# Shaping a minibinder against a plant DEAD-box helicase

We began with a 63-residue minibinder, built from three strands and a helix, that had no reliably predicted position on its target. That target was DEAD-box ATP-dependent RNA helicase 5 isoform X2 from fabids, possibly just one domain of it. All structures and outcomes here were computed rather than measured, and real binding may differ.

The target sequence: MHVLGKRKGKTAKTVNPLCLVLAPTRELADQIWDVLRDAGEPCGVKTICLYGGTSKGPQISSLKSGIDIVIATPGRLKDLMEMNVCHLTEVSFVVLDEADRMLDMGFRQEVRLILSNTCSARQMIMFSATWPLDVHTLAEEYMDPNPVKVVVGSEDTAANHDVLQIVEVLDDHLRDNRLNALLEKYHKAQRY

The starting binder: SSSKLKLKAITVFKDPDEDDDYVNIAFLDSNGNINVVKPRKEDVKKTILKIFLAFFIPSLESQ

Predicted structure:
């Protein structure tokens, strides 16, 4: 896939991010950043990881130079948005990682503010170990009305469910036909 | 599911006949082919993020 890495140098107009990943902690944000940086670097994709406890100056300089993917904790990202150095209006791909934890830690209002500033036609993926009412409400407000939900984990896990909720929105009718055929095949396999 | 399913580039499912430690991920690649990968549960998030990046890159090139 290195063929996609020959993204020509950005013009002065292309400084706004197109993809956003939110995570509850610096440690998780770093882990996600490692994955996305390693995958995107050969393709010329520029990434940044934004969280508190670090200097804003280098983050501001990098954002002004042009960043394609932002990985962030909600508090620091909100700060940078309020400083008008990070504009999310062109973000069309959003990932919320450990959404239940972000809400438990009190980031509800920050997450809602951040999501409200992204492109309304965004595709969105939400990872969450649990699905309490707060997570459900967030998904209803910001995700497709009919998301594809997947639960990954045993029915016996109580407090530490490996629950993976995956939501994706596609608006290409040709892709619907091919994906629907695959779903019909696996629905039949699941009858056992 | 039903005709209400909109365009989807990726879906995740469990095959009841397969090991519980694995998850199936089906996605539509940039060439229009449907691909299925079977990562371990602990690798699902990383795999989905890498797939999502692959969709993101083609979108950037269309600009």
């Amino acid at each position: 896939m290195h063929v996609l890495g020959k993204r020509k140098g950005k013009t002065a107009k292309t400084v706004n991010p197109l993809c956003l990943v939110l995570a509850p902690t610096r440690e998780l944000a770093d882990q996600i950043w490692d994955v996305l940086r390693d995958a995107g670097e050969p393709c010329g994709v520029k990434t940044i990881c934004l969280y508190g406890g670090t200097s804003k100056g280098p983050q501001i300089s990098s954002l002004k130079s042009g960043i394609d993917i932002v990985i962030a904790t909600p508090g620091r990202l909100k700060d940078l948005m309020e400083m008008n150095v990070c504009h999310l209006t062109e973000v069309s791909f959003v990932v919320l990682d450990e959404a239940d934890r972000m809400l438990d830690m009190g980031f509800r209002q920050e997450v809602r503010l951040i999501l409200s500033n992204t492109c309304s036609a965004r595709q969105m993926i939400m990872f969450s170990a649990t699905w309490p009412l707060d997570v459900h409400t967030l998904a209803e407000e910001y995700m497709d009305p009919n998301p594809v939900k997947v639960v990954v984990g045993s029915e016996d896990t109580a407090a530490n469910h490996d629950v993976l909720q995956i939501v994706e929105v596609l608006d290409d009718h040709l892709r619907d036909n091919r994906l629907n055929a695959l779903l019909e095949k696996y629905h039949k396999a699941q009858r056992y | 599911s039903s005709s209400k399913l909109k365009l989807k580039a990726i879906t995740v499912f469990k095959d009841p006949d397969e090991d519980d430690d694995y998850v199936n991920i089906a996605f539509l690649d940039s060439n229009g082919n449907i691909n299925v990968v079977k990562p371990r549960k602990e690798d699902v998030k990383k795999t989905i993020l890498k797939i999502f990046l692959a969709f993101f890159i083609p979108s950037l090139e269309s600009q």

Each trial made substitutions in the running best, which at first was this starting design.

## The binder's strands and helix

Trial 1 combined T11W and V12M in the binder's first strand with K50V in its helix. With no settled pose, we could assign no partners to the old residues. The predicted interface was about as good as that of the running best. Three more hydrophobic side chains had left the placement uncertain, and none was kept.

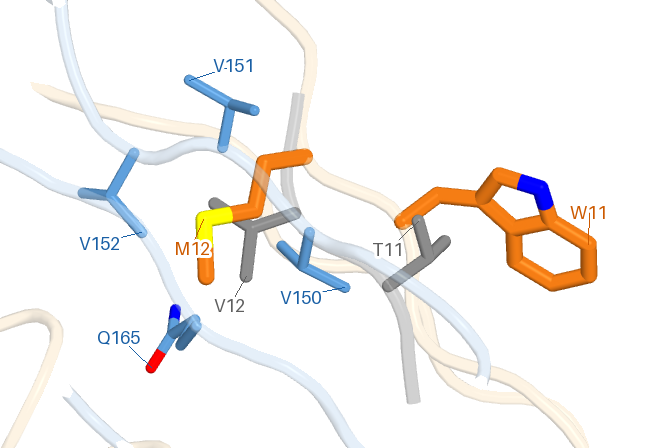
Binder substitutions V12M and T11W, with the old binder laid onto the new pose, showing old side chains in gray, new ones in orange, and target Val150, Val151, Val152 and Gln165 in blue. Each close-up shows one of several predicted models, with close polar atoms joined by dashes; the text follows the consensus of the predictions, so the two can differ.

Trial 2 made K8V in a loop, I34V in the third strand and K50L in the helix, again at residues without known partners. Predicted affinity stayed about where it was, so we kept the start. In this model, binder Val8 met target Leu170 and Leu174, Val34 met target Leu182, and Leu50 met target Val35. Plausible hydrophobic contacts did not guarantee a gain.

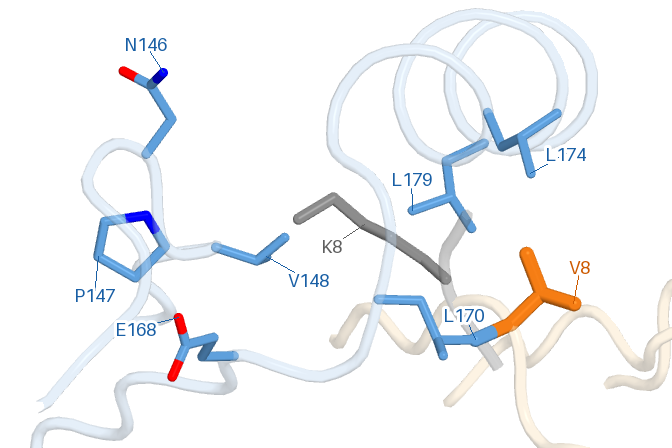
Binder substitution K8V, with target residues including Val148, Leu170 and Leu174.

Trial 3 changed two still unplaced helix residues through L53R and F56M. The binder likely ranked below the running best. No dependable pose explained why, though trading leucine for a charge and removing an aromatic ring may have eroded a hydrophobic face.

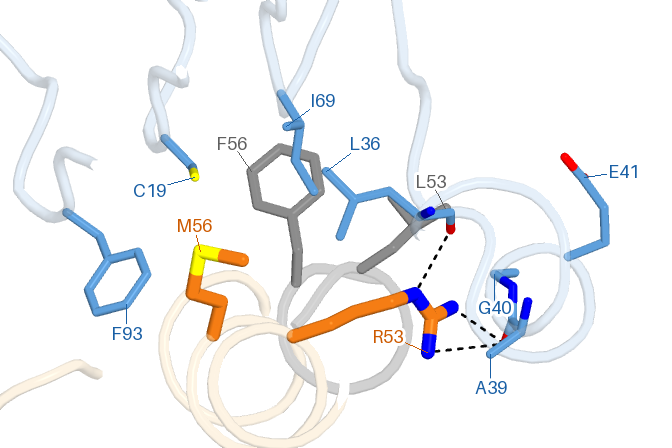
Binder substitutions L53R and F56M, with target Cys19, Leu36, Ala39, Ile69 and Phe93.

Trial 4, E61R, reversed the charge of a late helix residue with no assigned partner. The modelled interface was likely equal to that of the running best. The arginine hydrogen-bonded to the backbone of target Cys43, but such bonds compete with water and may add little. It was not retained.

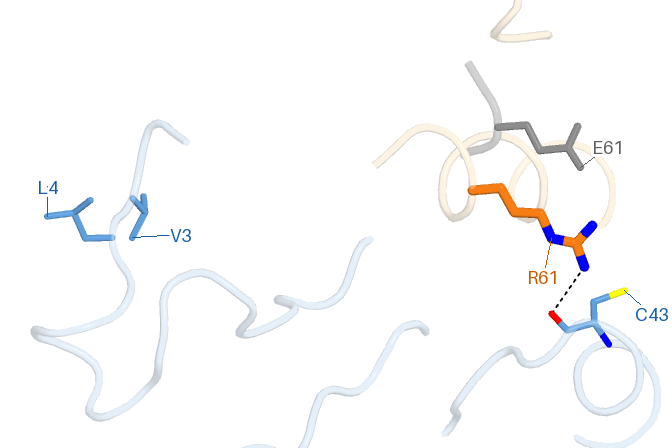
Binder substitution E61R, with target Val3, Leu4 and Cys43.

Trial 5 brought A26F and I34L to the strands and K41V to a loop, all without established contacts. Expected affinity hardly moved. The added hydrophobic surface gave the binder no definite seat, and the start remained our running best.

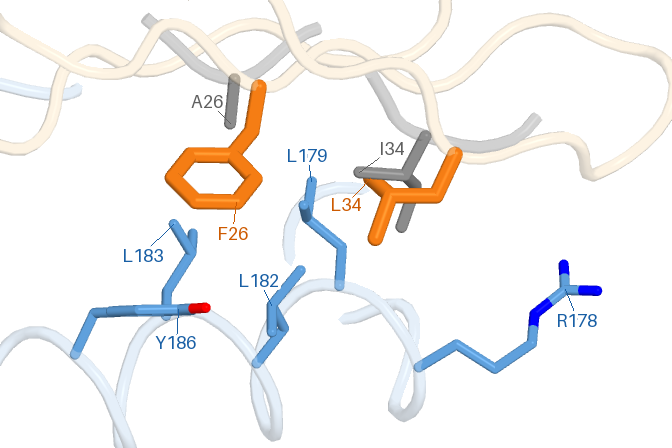
Binder substitutions I34L and A26F, with target Arg178, Leu179, Leu182, Leu183 and Tyr186.

Trial 6, T11V, exchanged the hydroxyl of an unplaced strand threonine for a methyl group. This binder likely ranked alongside the running best. Its position stayed unresolved, as it had with tryptophan here, and the substitution was dropped.

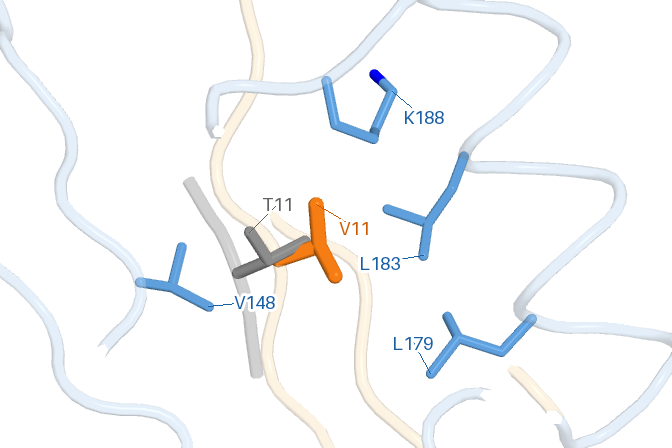
Binder substitution T11V, with target Val148, Leu179, Leu183 and Lys188.

Trial 7, L7Y, put an aromatic ring in place of a loop leucine whose partners were unknown. The predicted interface was roughly level with that of the running best. We still had no trustworthy pose to interpret, and leucine stayed.

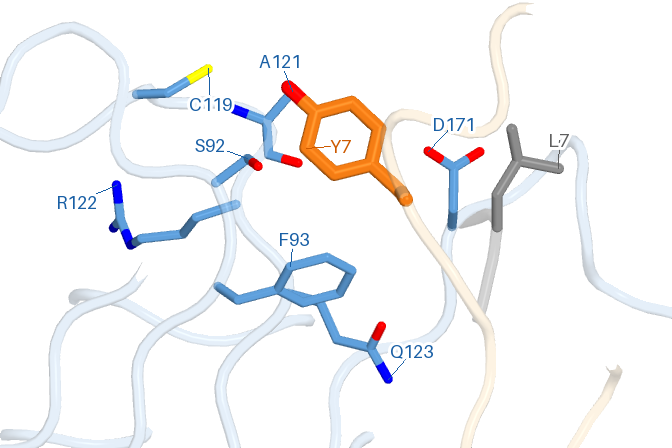
Binder substitution L7Y, with the old binder laid onto the new pose and target Ser92, Phe93 and Gln123.

Trial 8 made A54E and P58Q in the helix, where neither old residue had defined contacts. Predicted affinity rose, and both substitutions entered the running best. The binder now had a definite pose, yet neither new side chain touched the target consistently. Proline lacks the backbone hydrogen that a helix uses for bonding, so its removal may have steadied the neighbouring binding face. We could not separate that from the glutamate's effect.

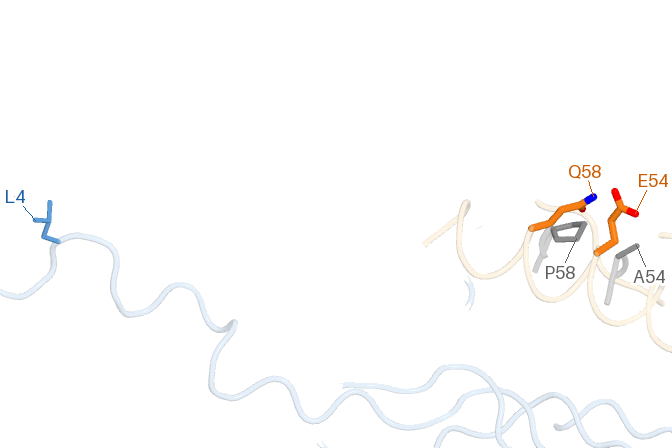
Binder substitutions P58Q and A54E, with target Leu4.

Trial 9 combined L28H in the second strand, K41L in a loop and F56E in the helix. Binder Leu28 had rested against target Asp176, Lys41 had no regular partner, and Phe56 had nestled among target Leu18, Cys19, Asp68, Ile69 and Phe93. The variant was predicted to rank far below the running best, and its placement became uncertain. A negative charge in that largely hydrophobic pocket, beside an aspartate, seemed the likeliest cause, although the other substitutions may have contributed.

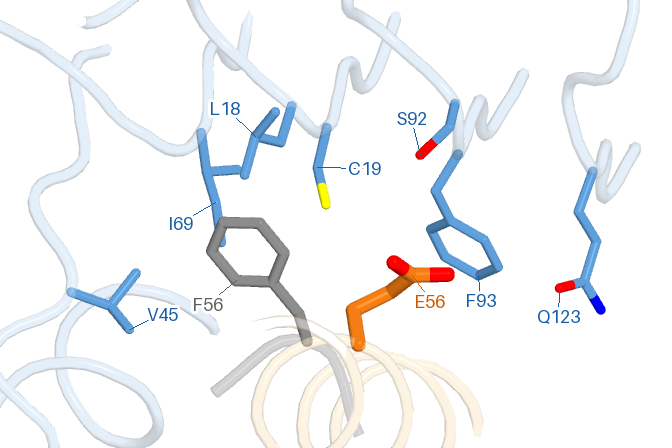
Binder substitution F56E, with target Leu18, Cys19, Val45, Ile69 and Phe93.

## The sheet and the target helix around Leu179

Trial 10 made L7Q in the loop, with V23Q and A26G in the second strand. Binder Leu7 had formed a backbone hydrogen bond to target Gln123, Val23 had leaned on target Val152, and Ala26 had grazed target Leu179 and Leu182. The computed interface was about equal to that of the running best, which we kept. The binder shifted, bringing its Gln7 against target Asp176 and leaving the other two new residues with only glancing contacts. Fresh packing by binder Lys6, Lys8 and Lys41 may have offset the losses.

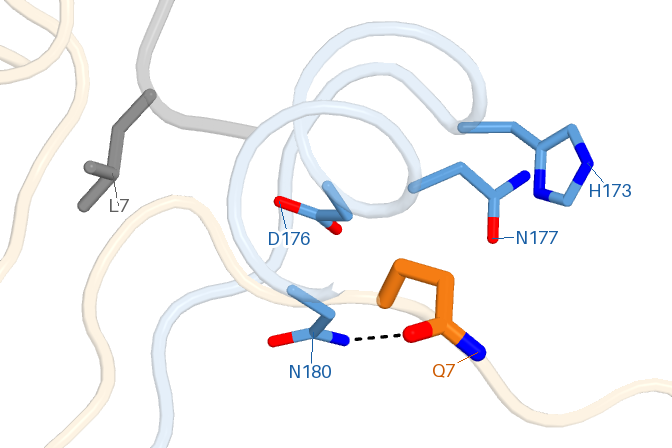
Binder substitution L7Q, with the old binder laid onto the new pose and target His173, Asp176, Asn177 and Asn180.

Trial 11 tested I34V alone. The binder's isoleucine had lain against target Arg178 and Leu179. Modelled affinity increased, and valine was carried forward. It kept both partners and added target Leu182, while binder Leu49 gained target Phe127 and binder Leu60 gained target Lys10. Removing one carbon perhaps let the surfaces settle closer. The same substitution had brought no gain in trial 2, but there it had different companions and an earlier helix sequence.

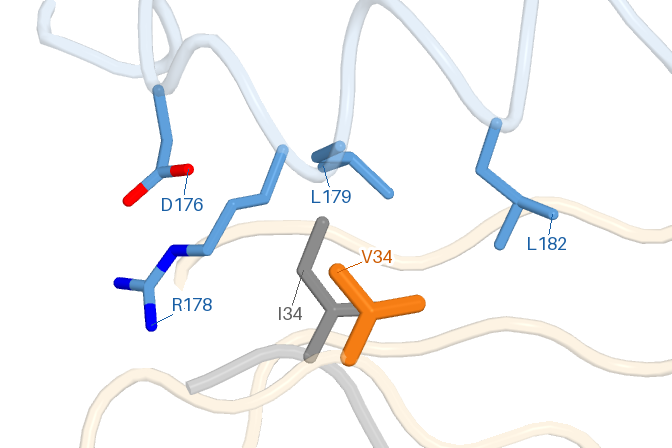
Binder substitution I34V, with target Asp176, Arg178, Leu179 and Leu182.

Trial 12 combined L7A, A26R and V34Y. Binder Leu7 had its backbone bond to target Gln123, Ala26 touched target Leu182, and Val34 sat against target Arg178, Leu179 and Leu182. This binder likely ranked well below the running best, a large drop. Its pose moved, Tyr34 found no lasting partner, and Ala7 and Arg26 only brushed the target. Binder Phe13, Leu28 and Gly32 also lost contacts. The two bulky newcomers may have pushed the sheet off the target helix, though neither was tested alone.

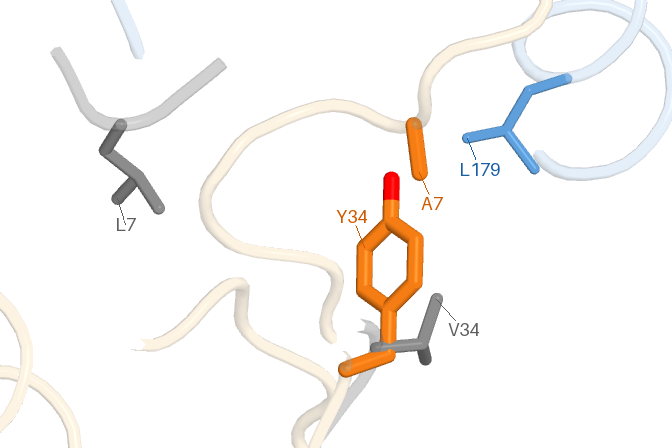
Binder substitutions L7A and V34Y, with the old binder laid onto the new pose and target Leu179.

## The helix face, the N-terminal loop and the first strand

Trial 13 joined L7A to F52Y and L53F in the helix. Binder Leu7 had bonded to target Gln123, Phe52 had covered target Phe93, Val94, Val95, Gln123 and Ile125, and Leu53 had met target Leu36 and Ala39. The predicted interface was worse than that of the running best. In a shifted pose, the loop's hydrogen bond was gone and the tyrosine retained only target Phe93 and Ile125. The new phenylalanine added target Gly40 and Ile69, but the enlarged helix residues may together have spoiled a close fit.

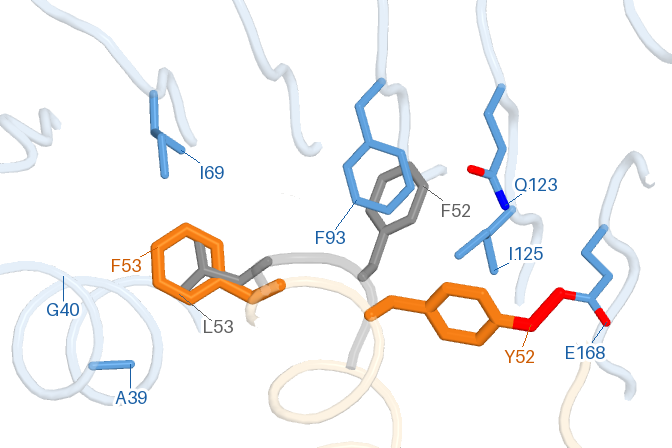
Binder substitutions F52Y and L53F, with target Ala39, Gly40, Ile69, Phe93 and Ile125.

Trial 14 made L5P in the loop, T11D in the first strand and K50L in the helix. Binder Leu5 had skimmed target Phe93, Thr11 had touched target Leu183, and Lys50 had lain on target Val35. Expected affinity rose, and all three joined the running best. Proline and leucine kept their predecessors' partners, and aspartate met target Leu182. Binder Leu28, Gly32 and Phe52 each lost contact with a partner, so the contacts did not readily explain the gain. Leucine may have suited the target's valine better than lysine did, despite the tie in trial 2, or proline may have stiffened the loop.

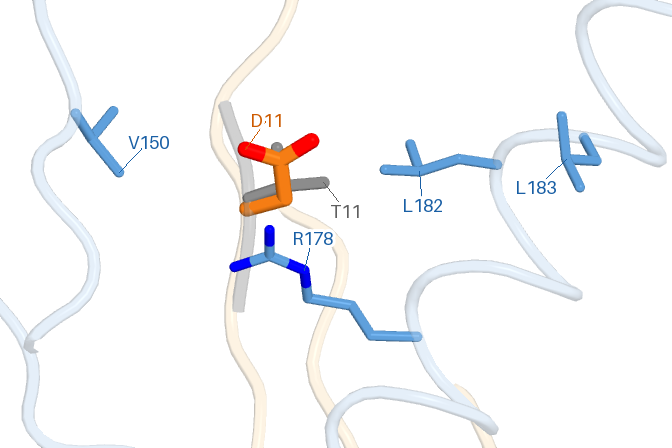
Binder substitution T11D, with target Val150, Arg178, Leu182 and Leu183.

Trial 15 introduced S3E and N31Y in loops and F13Y in the first strand. Of the old binder residues, only Phe13 had reached the target, lightly, at Leu182. The variant likely ranked alongside the running best and was not kept. The pose shifted and binder Tyr13 grazed target Tyr186, while the loop residues stayed unengaged, which probably explained the lack of effect.

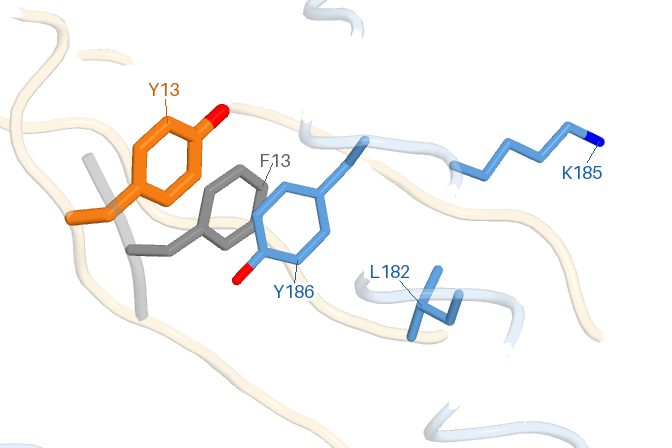
Binder substitution F13Y, with target Leu182, Lys185 and Tyr186.

Trial 16 combined N31Y with P39S in the third strand and S59Y in the helix. Binder Ser59 had touched target Phe93, while the other two had no stable partners. The modelled interface was better than that of the running best, and all three were carried forward. Binder Tyr59 now spanned target Leu18 and Phe93, while Tyr31 and Ser39 made no lasting contact. In the binder's loop, Lys4 reached target Phe93, Pro5 formed a backbone bond to target Gln123, and Lys6 met target Leu170. An aromatic ring covering more hydrophobic surface was a plausible reason, though S59Y was never isolated.

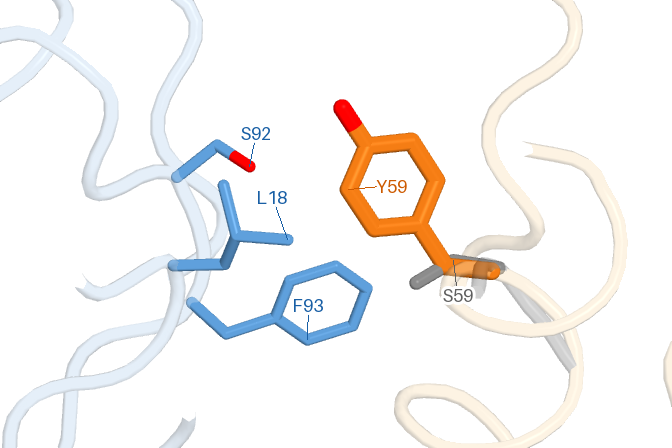
Binder substitution S59Y, with target Leu18, Ser92 and Phe93.

Trial 17 made P5L and L53K. Binder Pro5 had held the backbone bond to target Gln123, and Leu53 had rested on target Leu36 and Ala39. Predicted affinity fell steeply, and both substitutions were discarded. The binder could no longer be placed reliably. Since earlier designs had held a pose with leucine at position 5, suspicion fell mainly on putting lysine against a hydrophobic patch, echoing the arginine in trial 3.

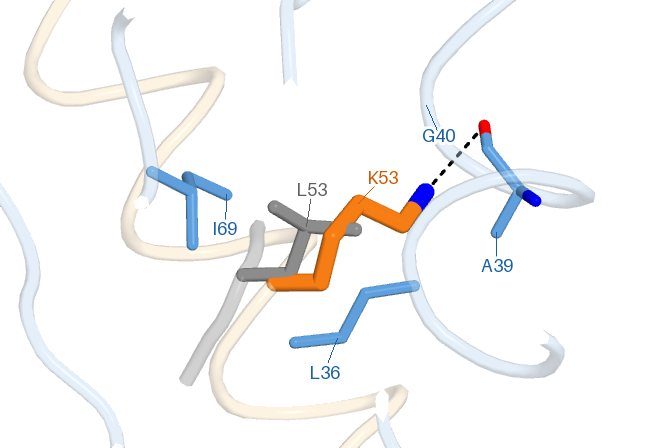
Binder substitution L53K, with target Leu36, Ala39, Gly40 and Ile69.

## The interface as a whole

The overall best came from trial 16 and carried L5P, T11D, N31Y, I34V, P39S, K50L, A54E, P58Q and S59Y. It was predicted to rank far above the start, with a confidently modelled interface.

The final binder: SSSKPKLKAIDVFKDPDEDDDYVNIAFLDSYGNVNVVKSRKEDVKKTILLIFLEFFIQYLESQ

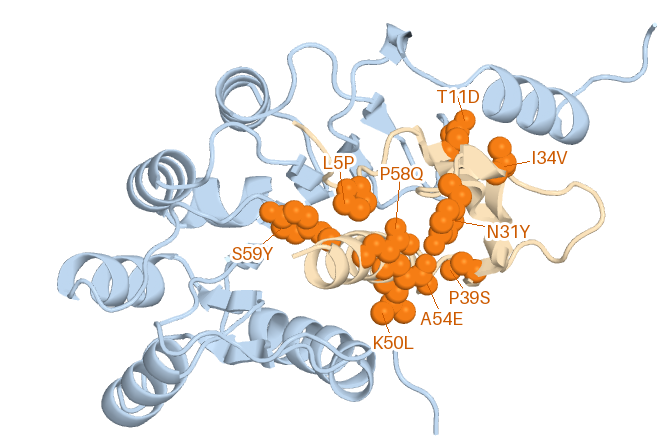
The final complex, with the target in pale blue, the binder in pale orange, and side chains that differ from the start as orange spheres.

So what did this target want? Above all, the predictions favored a hydrophobic helix face. Binder Phe52 lay across target Phe93, Val95 and Ile125, and Phe56 occupied the pocket around target Leu18, Cys19 and Ile69, with the binder's aromatic Tyr59 alongside. Aliphatic residues completed the face: Ile48 and Leu49 on target Phe127, Leu50 on target Val35, Leu53 on target Leu36 and Ala39, and Ile57 on target Leu4, Cys43 and Val45.

On the binder's sheet, they favored a compact valine at position 34 against target Leu179 and Leu182, accompanied by Val12 on target Val150 and Val152, and Phe13 on target Leu183 and Tyr186. Polar links completed the final model, although their individual worth was untested. Binder Pro5 and Leu7 made backbone bonds to target Gln123, Lys4 bonded to the target backbone at Ser92 and Ala121, and salt bridges joined binder Asp11 to target Arg175 and binder Lys45 to target Asp97.

The warnings came from combined substitutions and so remained inferences. The predictions favored keeping charge away from binder positions 53 and 56, avoiding bulky residues at 26 and 34 together, leaving 52 and 53 at their original size, and keeping proline out of the helix at 58.